The target is UPF0102 protein E7335_08260 from Clostridia.

Target sequence: MNEHYRILTGENVAEEYLVSRGAKVLERNFRTRVGEIDLIVEMNGCIAFVEVKRRSTPRFGRPADAVTPAKRRKIILCAKQYIAMHHITSTRLRFDVVELTPGSINHIPGAFDATGMA

Starting binder sequence: MTPNEIIKELFSKLTYEEKEELVKHVKDKDKAFEIFEKLAKKYGFDEAVKEDRKQIRPAFLLALLMLYDEFEKE

A model of the two together, with the target as the first chain:
């Protein structure tokens, strides 16, 4: 078993949460030259590219503010590389955020999309 | 009671030594959860934990991560 998989991190908490909700983990910490994606899961017929954020307090502001436009661009480019590597052509795709605050795990499905980059 | 409410209530009852024991196992979440389940039984939360085990585990792991961070600040 992989050593870092056993170490408790925010990504591990998010993974456990999503799996408890029926997600299947496809990839952890997927990295390319252009960026990285914390988790890639299959859930409800979609592939979700997941960004995990830890906050010290409950959210002030919009879910979209959790990921900057620059970070969204890197995630989207990295996701395109994943899609090309695995020859994914017909599966629906989604970009999610999981927010971790004291006492709260908040999964935000479709927190952003790629339309702003076109 | 929600999973988060169960965790909050149980953690409020833990001694400092019990919290230290949980934190010692932050690198082995299965062991930490096993210890948590014994503590839940000790404090009378075993049926609540068993009833919603799948949702309790992520809530517990979040609380453990936050507790670990607090102990590291010393």
């Amino acid at each position: 078993m992989n050593e870092h998989y056993r170490i408790l991190t925010g990504e591990n908490v998010a993974e456990e949460y999503l799996v408890s909700r029926g997600a299947k983990v496809l990839e952890r910490n997927f990295r390319t030259r252009v960026g990285e994606i914390d988790l890639i899961v299959e859930m409800n017929g979609c592939i979700a590219f997941v960004e995990v954020k830890r906050r010290s307090t409950p959210r002030f502001g919009r879910p979209a503010d959790a990921v900057t436009p620059a970070k969204r661009r890197k995630i989207i480019l990295c996701a395109k590389q994943y899609i090309a590597m695995h020859h994914i052509t017909s599966t629906r795709l989604r970009f999610d955020v999981v927010e971790l605050t004291p006492g709260s795990i908040n999964h935000i499905p479709g927190a952003f999309d790629a339309t702003g980059m076109a | 009671m929600t999973p988060n409410e169960i965790i909050k209530e149980l953690f409020s009852k833990l001694t400092y030594e019990e919290k230290e024991e949980l934190v010692k196992h932050v690198k082995d979440k299965d062991k930490a959860f096993e210890i948590f389940e014994k503590l839940a039984k000790k404090y009378g939360f075993d049926e609540a934990v068993k009833e919603d085990r799948k949702q309790i585990r992520p809530a517990f792991l979040l609380a453990l991560l936050m507790l670990y961070d607090e102990f590291e600040k010393e």

All structures and binding outcomes here are computed predictions, not laboratory measurements.

## Candidate 1

Problem: The starting binder is the first baseline. Its Asn4 hydrogen-bonds to the backbone of target Gly103, and its Arg57 forms a salt bridge with target Glu16. Is Asn4Asp/Arg57Asn a predicted improvement or a regression?

Solution: A regression. Asp4 only grazes Gly103, and Asn57 touches Glu16 without a charge to pair with it. Either lost interaction could be responsible.

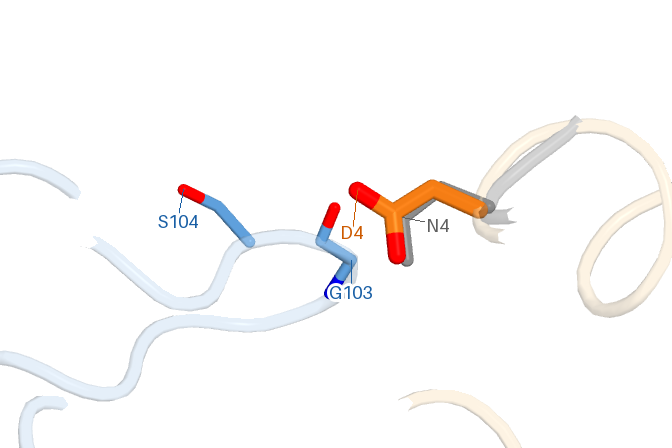
Asn4Asp near target Gly103 and Ser104, with the old side chain gray, the new one orange and target residues blue. Here and below, any dashes link polar atoms that lie close in one sampled model; a bond that most other predictions lack is treated as absent in the text.

## Candidate 2

Problem: Binder Leu65, in helix 5, packs against target Leu8, Thr9 and Arg54. Is Leu65Gln likely to make the binder stickier?

Solution: No, it is predicted to be far less sticky. No reliable bound arrangement emerges, probably because a polar amide is a poor replacement for leucine in this packed site.

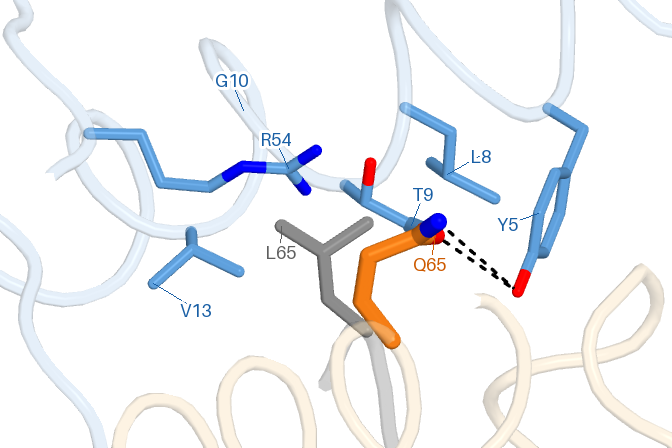
Leu65Gln with target Leu8, Thr9, Val13 and Arg54.

## Candidate 3

Problem: Binder Lys29, in helix 3, only brushes target Leu8 and Glu16. How is Lys29Ile expected to change binding?

Solution: It boosts predicted binding and joins the baseline. Ile29 lies against target Arg6, Ile7 and Leu8 and makes a main-chain hydrogen bond with Arg6, while binder Asp28 reaches target Tyr5. Securing this target segment likely explains the gain.

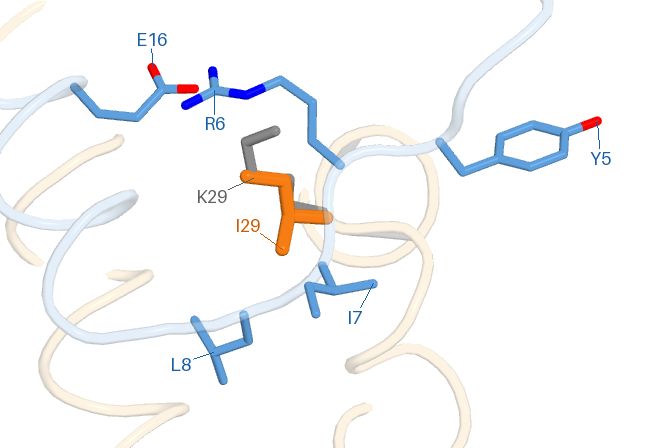
Lys29Ile with target Arg6, Ile7 and Leu8.

## Candidate 4

Problem: Binder Ile29 now holds target Arg6, Ile7 and Leu8. Does Ile29Leu weaken the modelled interaction?

Solution: Yes, greatly. Leu29 keeps only Leu8, and the main-chain bond disappears, as does the contact of binder Asp28 with target Tyr5. Since the two residues are isomers, fit seems to matter more than hydrophobicity.

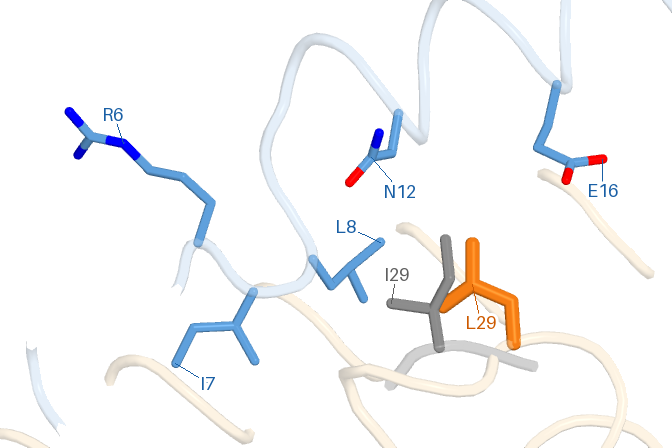
Ile29Leu with target Arg6, Ile7 and Leu8.

## Candidate 5

Problem: Binder Lys27, in a loop, touches target Ile7, and binder Leu64, in helix 5, touches target Leu8. Would Lys27Asn/Leu64Tyr be a step backward?

Solution: Yes, predicted binding worsens. Both new residues keep the same partners, so the contacts do not explain the decline or show which substitution causes it.

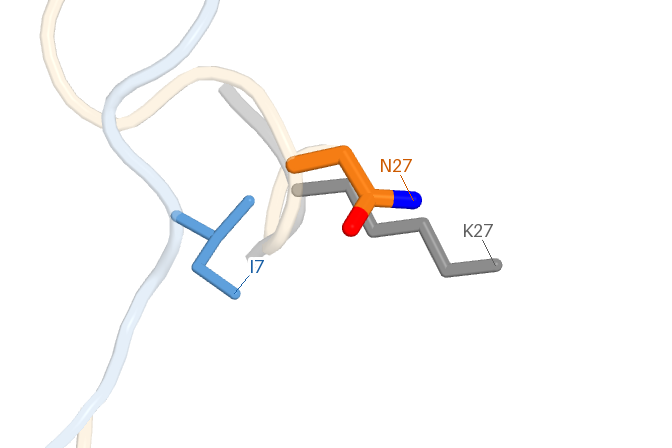
Lys27Asn beside target Ile7.

## Candidate 6

Problem: In helix 5, binder Arg57 pairs with target Glu16, and binder Pro58 rests on target Glu16 and Tyr17. Classify predicted binding after Arg57Lys/Pro58Lys as increased, decreased or unchanged.

Solution: Sharply decreased, with no dependable model of the complex. Lysine may be unable to reproduce arginine's geometry at 57, or its charge may disturb the packing at 58.

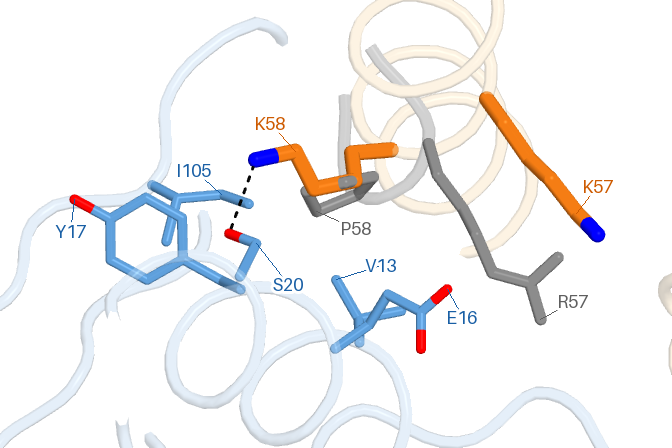
Arg57Lys/Pro58Lys with target Val13, Glu16, Tyr17 and Ser20.

## Candidate 7

Problem: Binder Met66, in helix 5, contacts target Thr101 and Pro102. For predicted binding, is Met66Phe an improvement or a regression?

Solution: An improvement, and it enters the baseline. Phe66 keeps both contacts and adds target Arg54, Arg55 and Leu100, while binder Leu62 gains target Val13. The broad ring probably covers these strand residues better than a slender methionine can.

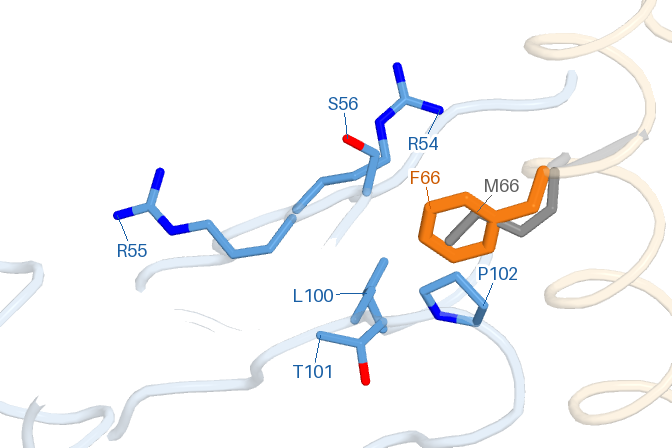
Met66Phe with target Arg54, Arg55, Leu100, Thr101 and Pro102.

## Candidate 8

Problem: Binder Leu61, in helix 5, touches target Leu8 and Glu16, and binder Phe66 covers target Arg54, Arg55 and Leu100 through Pro102. Is Leu61Val/Phe66Leu likely to be stickier?

Solution: No, much less sticky in the prediction. Val61 trades Leu8 for target Val13, and Leu66 retains only Pro102. The main-chain bonds from binder Val26 and Ile29 to target Leu8 and Arg6 also vanish. Both smaller side chains may leave gaps, but their effects cannot be separated.

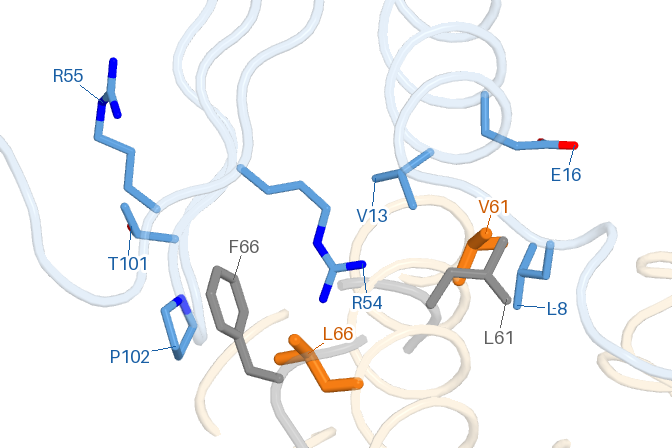
Leu61Val/Phe66Leu with target Leu8, Val13, Glu16, Arg54 and Pro102.

## Candidate 9

Problem: Binder Leu62, in helix 5, sits among target Val13, Leu100, Gly103, Ser104 and Ile105. What is Leu62Gln expected to do to binding?

Solution: It erodes predicted binding. Gln62 hydrogen-bonds to the backbone of target Thr101 but loses Val13 and Leu100. The new bond apparently does not repay the loss of leucine's snug nonpolar fit.

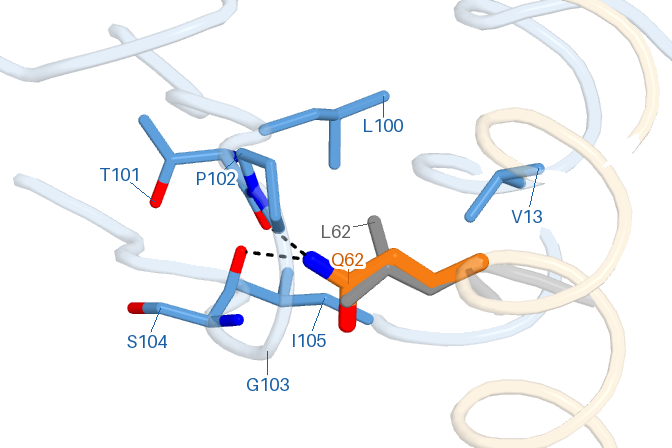
Leu62Gln with target Val13, Leu100, Thr101 and Ile105.

## Candidate 10

Problem: Binder Gln55, in helix 5, hydrogen-bonds to the backbone of target Ser20, and binder Leu62 occupies the site by target Val13, Leu100 and Ile105. Does Gln55Leu/Leu62Tyr weaken the predicted interaction?

Solution: Yes, severely. Leu55 cannot make that bond. Tyr62 bonds to the backbone of target Leu100 and Thr101, but binder Phe66 loses target Arg54 and Leu100. Crowding between the rings is plausible, though the lost Ser20 bond may also contribute.

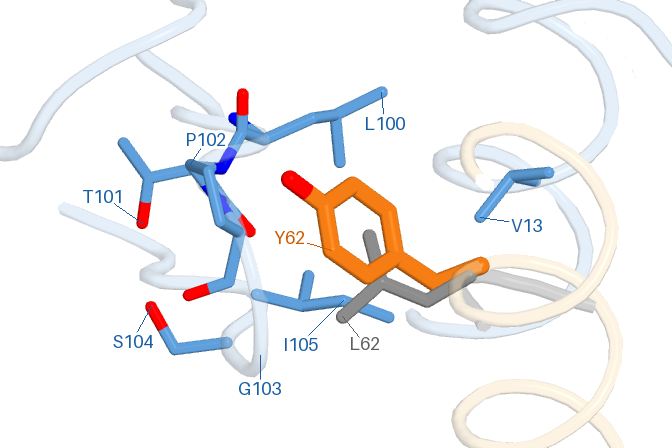
Leu62Tyr with target Val13, Leu100, Thr101, Pro102 and Ile105.

## Candidate 11

Problem: Binder Leu64 leans on target Leu8. Would Leu64Ile set the binder back?

Solution: Yes, predicted binding declines. Ile64 still touches Leu8, and binder Arg57 even escapes a like-charge encounter with target Arg6, so the contacts offer no explanation. Isoleucine's branching near the backbone may suit this helical position less well.

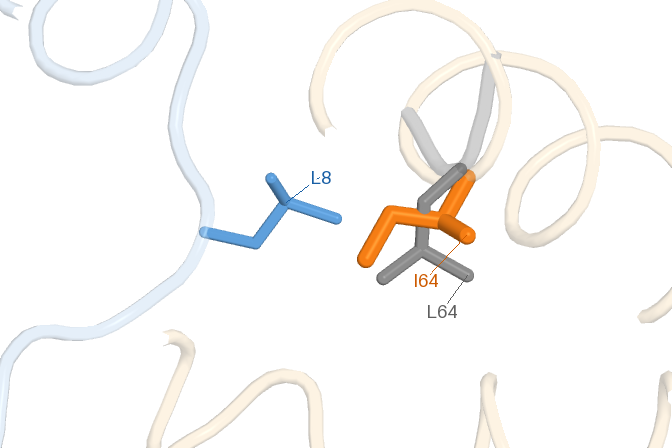
Leu64Ile beside target Leu8.

## Candidate 12

Problem: Binder Leu61 spans target Leu8 and Glu16. Is predicted binding increased, decreased or unchanged by Leu61Ile?

Solution: Greatly decreased. Like valine before it, Ile61 contacts target Val13 and Glu16 but misses Leu8. Binder Lys27 also lets go of target Ile7. Leucine's branch, farther from the backbone, seems necessary to reach Leu8.

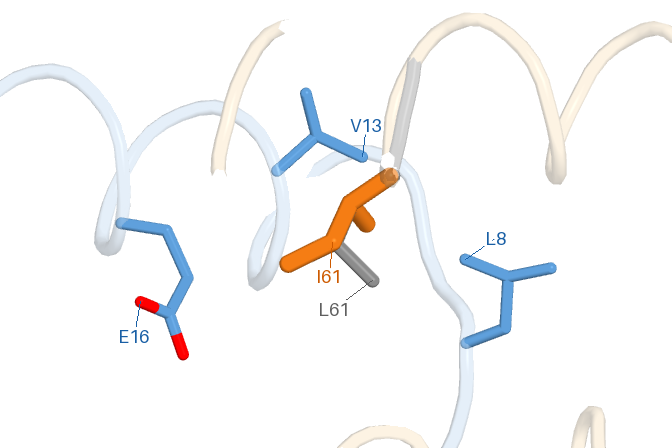
Leu61Ile with target Leu8, Val13 and Glu16.

## Candidate 13

Problem: Binder Ile29 packs along target Arg6 through Leu8 and bonds to the Arg6 backbone. Is Ile29Ser a predicted improvement or a regression?

Solution: A large regression. Ser29 makes no lasting contact with the target. Even a main-chain bond appears to depend on a side chain that holds the residue in place.

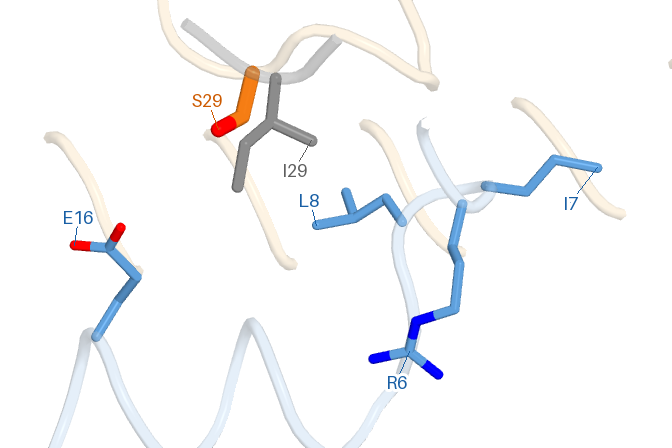
Ile29Ser with target Arg6, Ile7 and Leu8.

## Candidate 14

Problem: Binder Ile29 lies along target Arg6 through Leu8, and binder Pro58 meets target Glu16 and Tyr17. Is Ile29Arg/Pro58Ile likely to make the binder stickier?

Solution: Yes, likely stickier, and both substitutions join the baseline. Arg29 keeps the Arg6 main-chain bond and the Leu8 contact, hydrogen-bonds to target Asn12 and the Tyr5 backbone, and forms a salt bridge with Glu16. Binder Asp28 and Asp30 pair with Arg6, although contacts with target Ile7 and the Ser20 backbone fade. Ile58 keeps proline's partners. The polar network is an attractive explanation, but Ile58 could also help, for instance by steadying its helix.

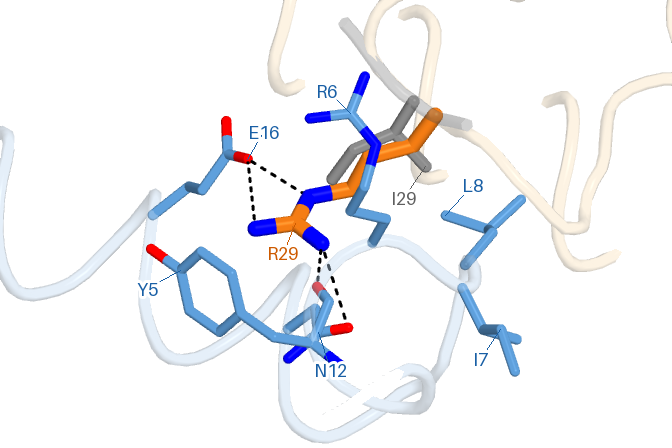
Ile29Arg with target Tyr5, Arg6, Leu8, Asn12 and Glu16.

## Candidate 15

Problem: Binder Asp28, in a loop, forms a salt bridge with target Arg6. How should Asp28Tyr affect binding?

Solution: It is predicted to erode binding. Tyr28 rests on target Tyr5, and other binder residues gain target Ile7. However, both salt bridges to Arg6 disappear, along with the bonds from binder Arg29 to the target backbone. The aspartate probably helps organize this network.

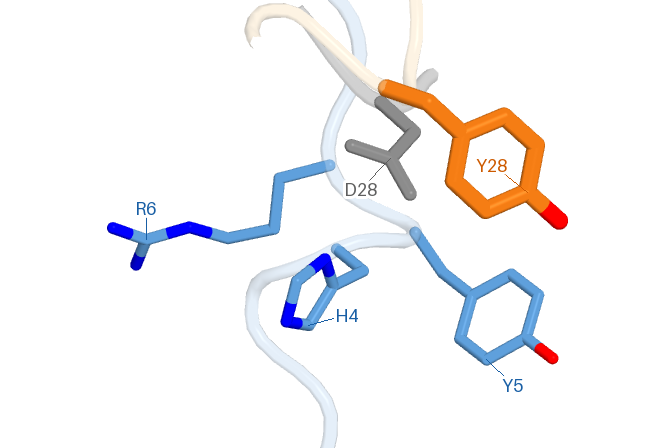
Asp28Tyr with target His4, Tyr5 and Arg6.

## Candidate 16

Problem: Binder Phe66 covers target Arg54, Arg55, Leu100, Thr101 and Pro102. Does Phe66Tyr weaken the modelled interaction?

Solution: No, it is essentially unaffected, and the baseline keeps Phe66. Tyr66 hydrogen-bonds to the backbone of Arg55 and Leu100 but packs less widely, and binder Asp30 loses its salt bridge to target Arg6. Gains and losses seem to cancel.

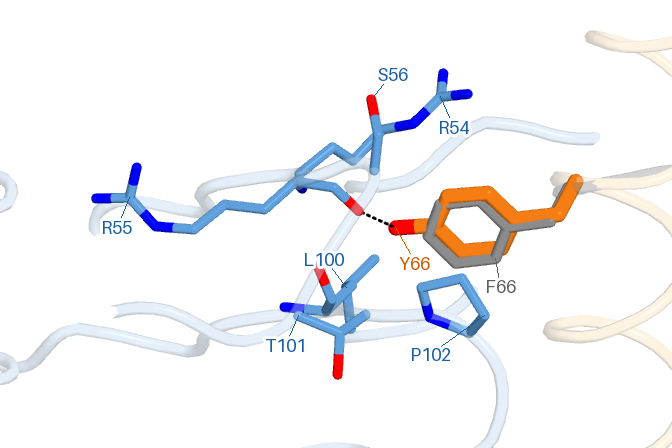
Phe66Tyr with target Arg54, Arg55, Leu100, Thr101 and Pro102.

## What the predictions favor

The best design is candidate 14, which differs from the start by Lys29Arg/Pro58Ile/Met66Phe. It is predicted to bind far better than the starting binder, with a confidently modelled interface.

Final binder sequence: MTPNEIIKELFSKLTYEEKEELVKHVKDRDKAFEIFEKLAKKYGFDEAVKEDRKQIRIAFLLALLFLYDEFEKE

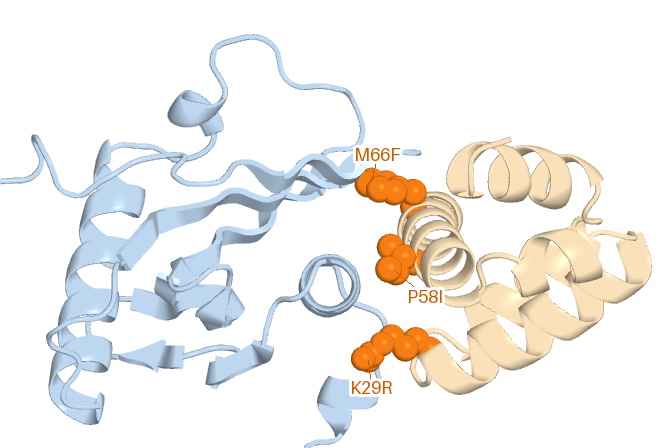
The final complex, with the target pale blue, the binder pale orange and side chains that differ from the start as orange spheres.

The predictions favor a nonpolar face on binder helix 5: leucines at 61, 64 and 65 around target Leu8, and another at 62 against target Val13, Leu100 and Ile105. Binder position 66 prefers an aromatic ring, phenylalanine or tyrosine, over target Arg55, Thr101 and Pro102.

Binder position 29 needs a side chain that supports the main-chain bond to target Arg6. Isoleucine does so, as does arginine, which also reaches target Asn12 and Glu16 and is tested only alongside Ile58. Binder Asp28 supplies a negative partner for Arg6. The best design also keeps the salt bridges from binder Arg57 to target Glu16 and from binder Asp69 to target Arg54, though neither is tested alone.

In the binder, the predictions argue against glutamine at 62 or 65, isoleucine at 61 or 64, leucine or serine at 29, and tyrosine at 28. Chemical similarity is no guarantee of fit, and a new hydrogen bond may not repay the packing it displaces.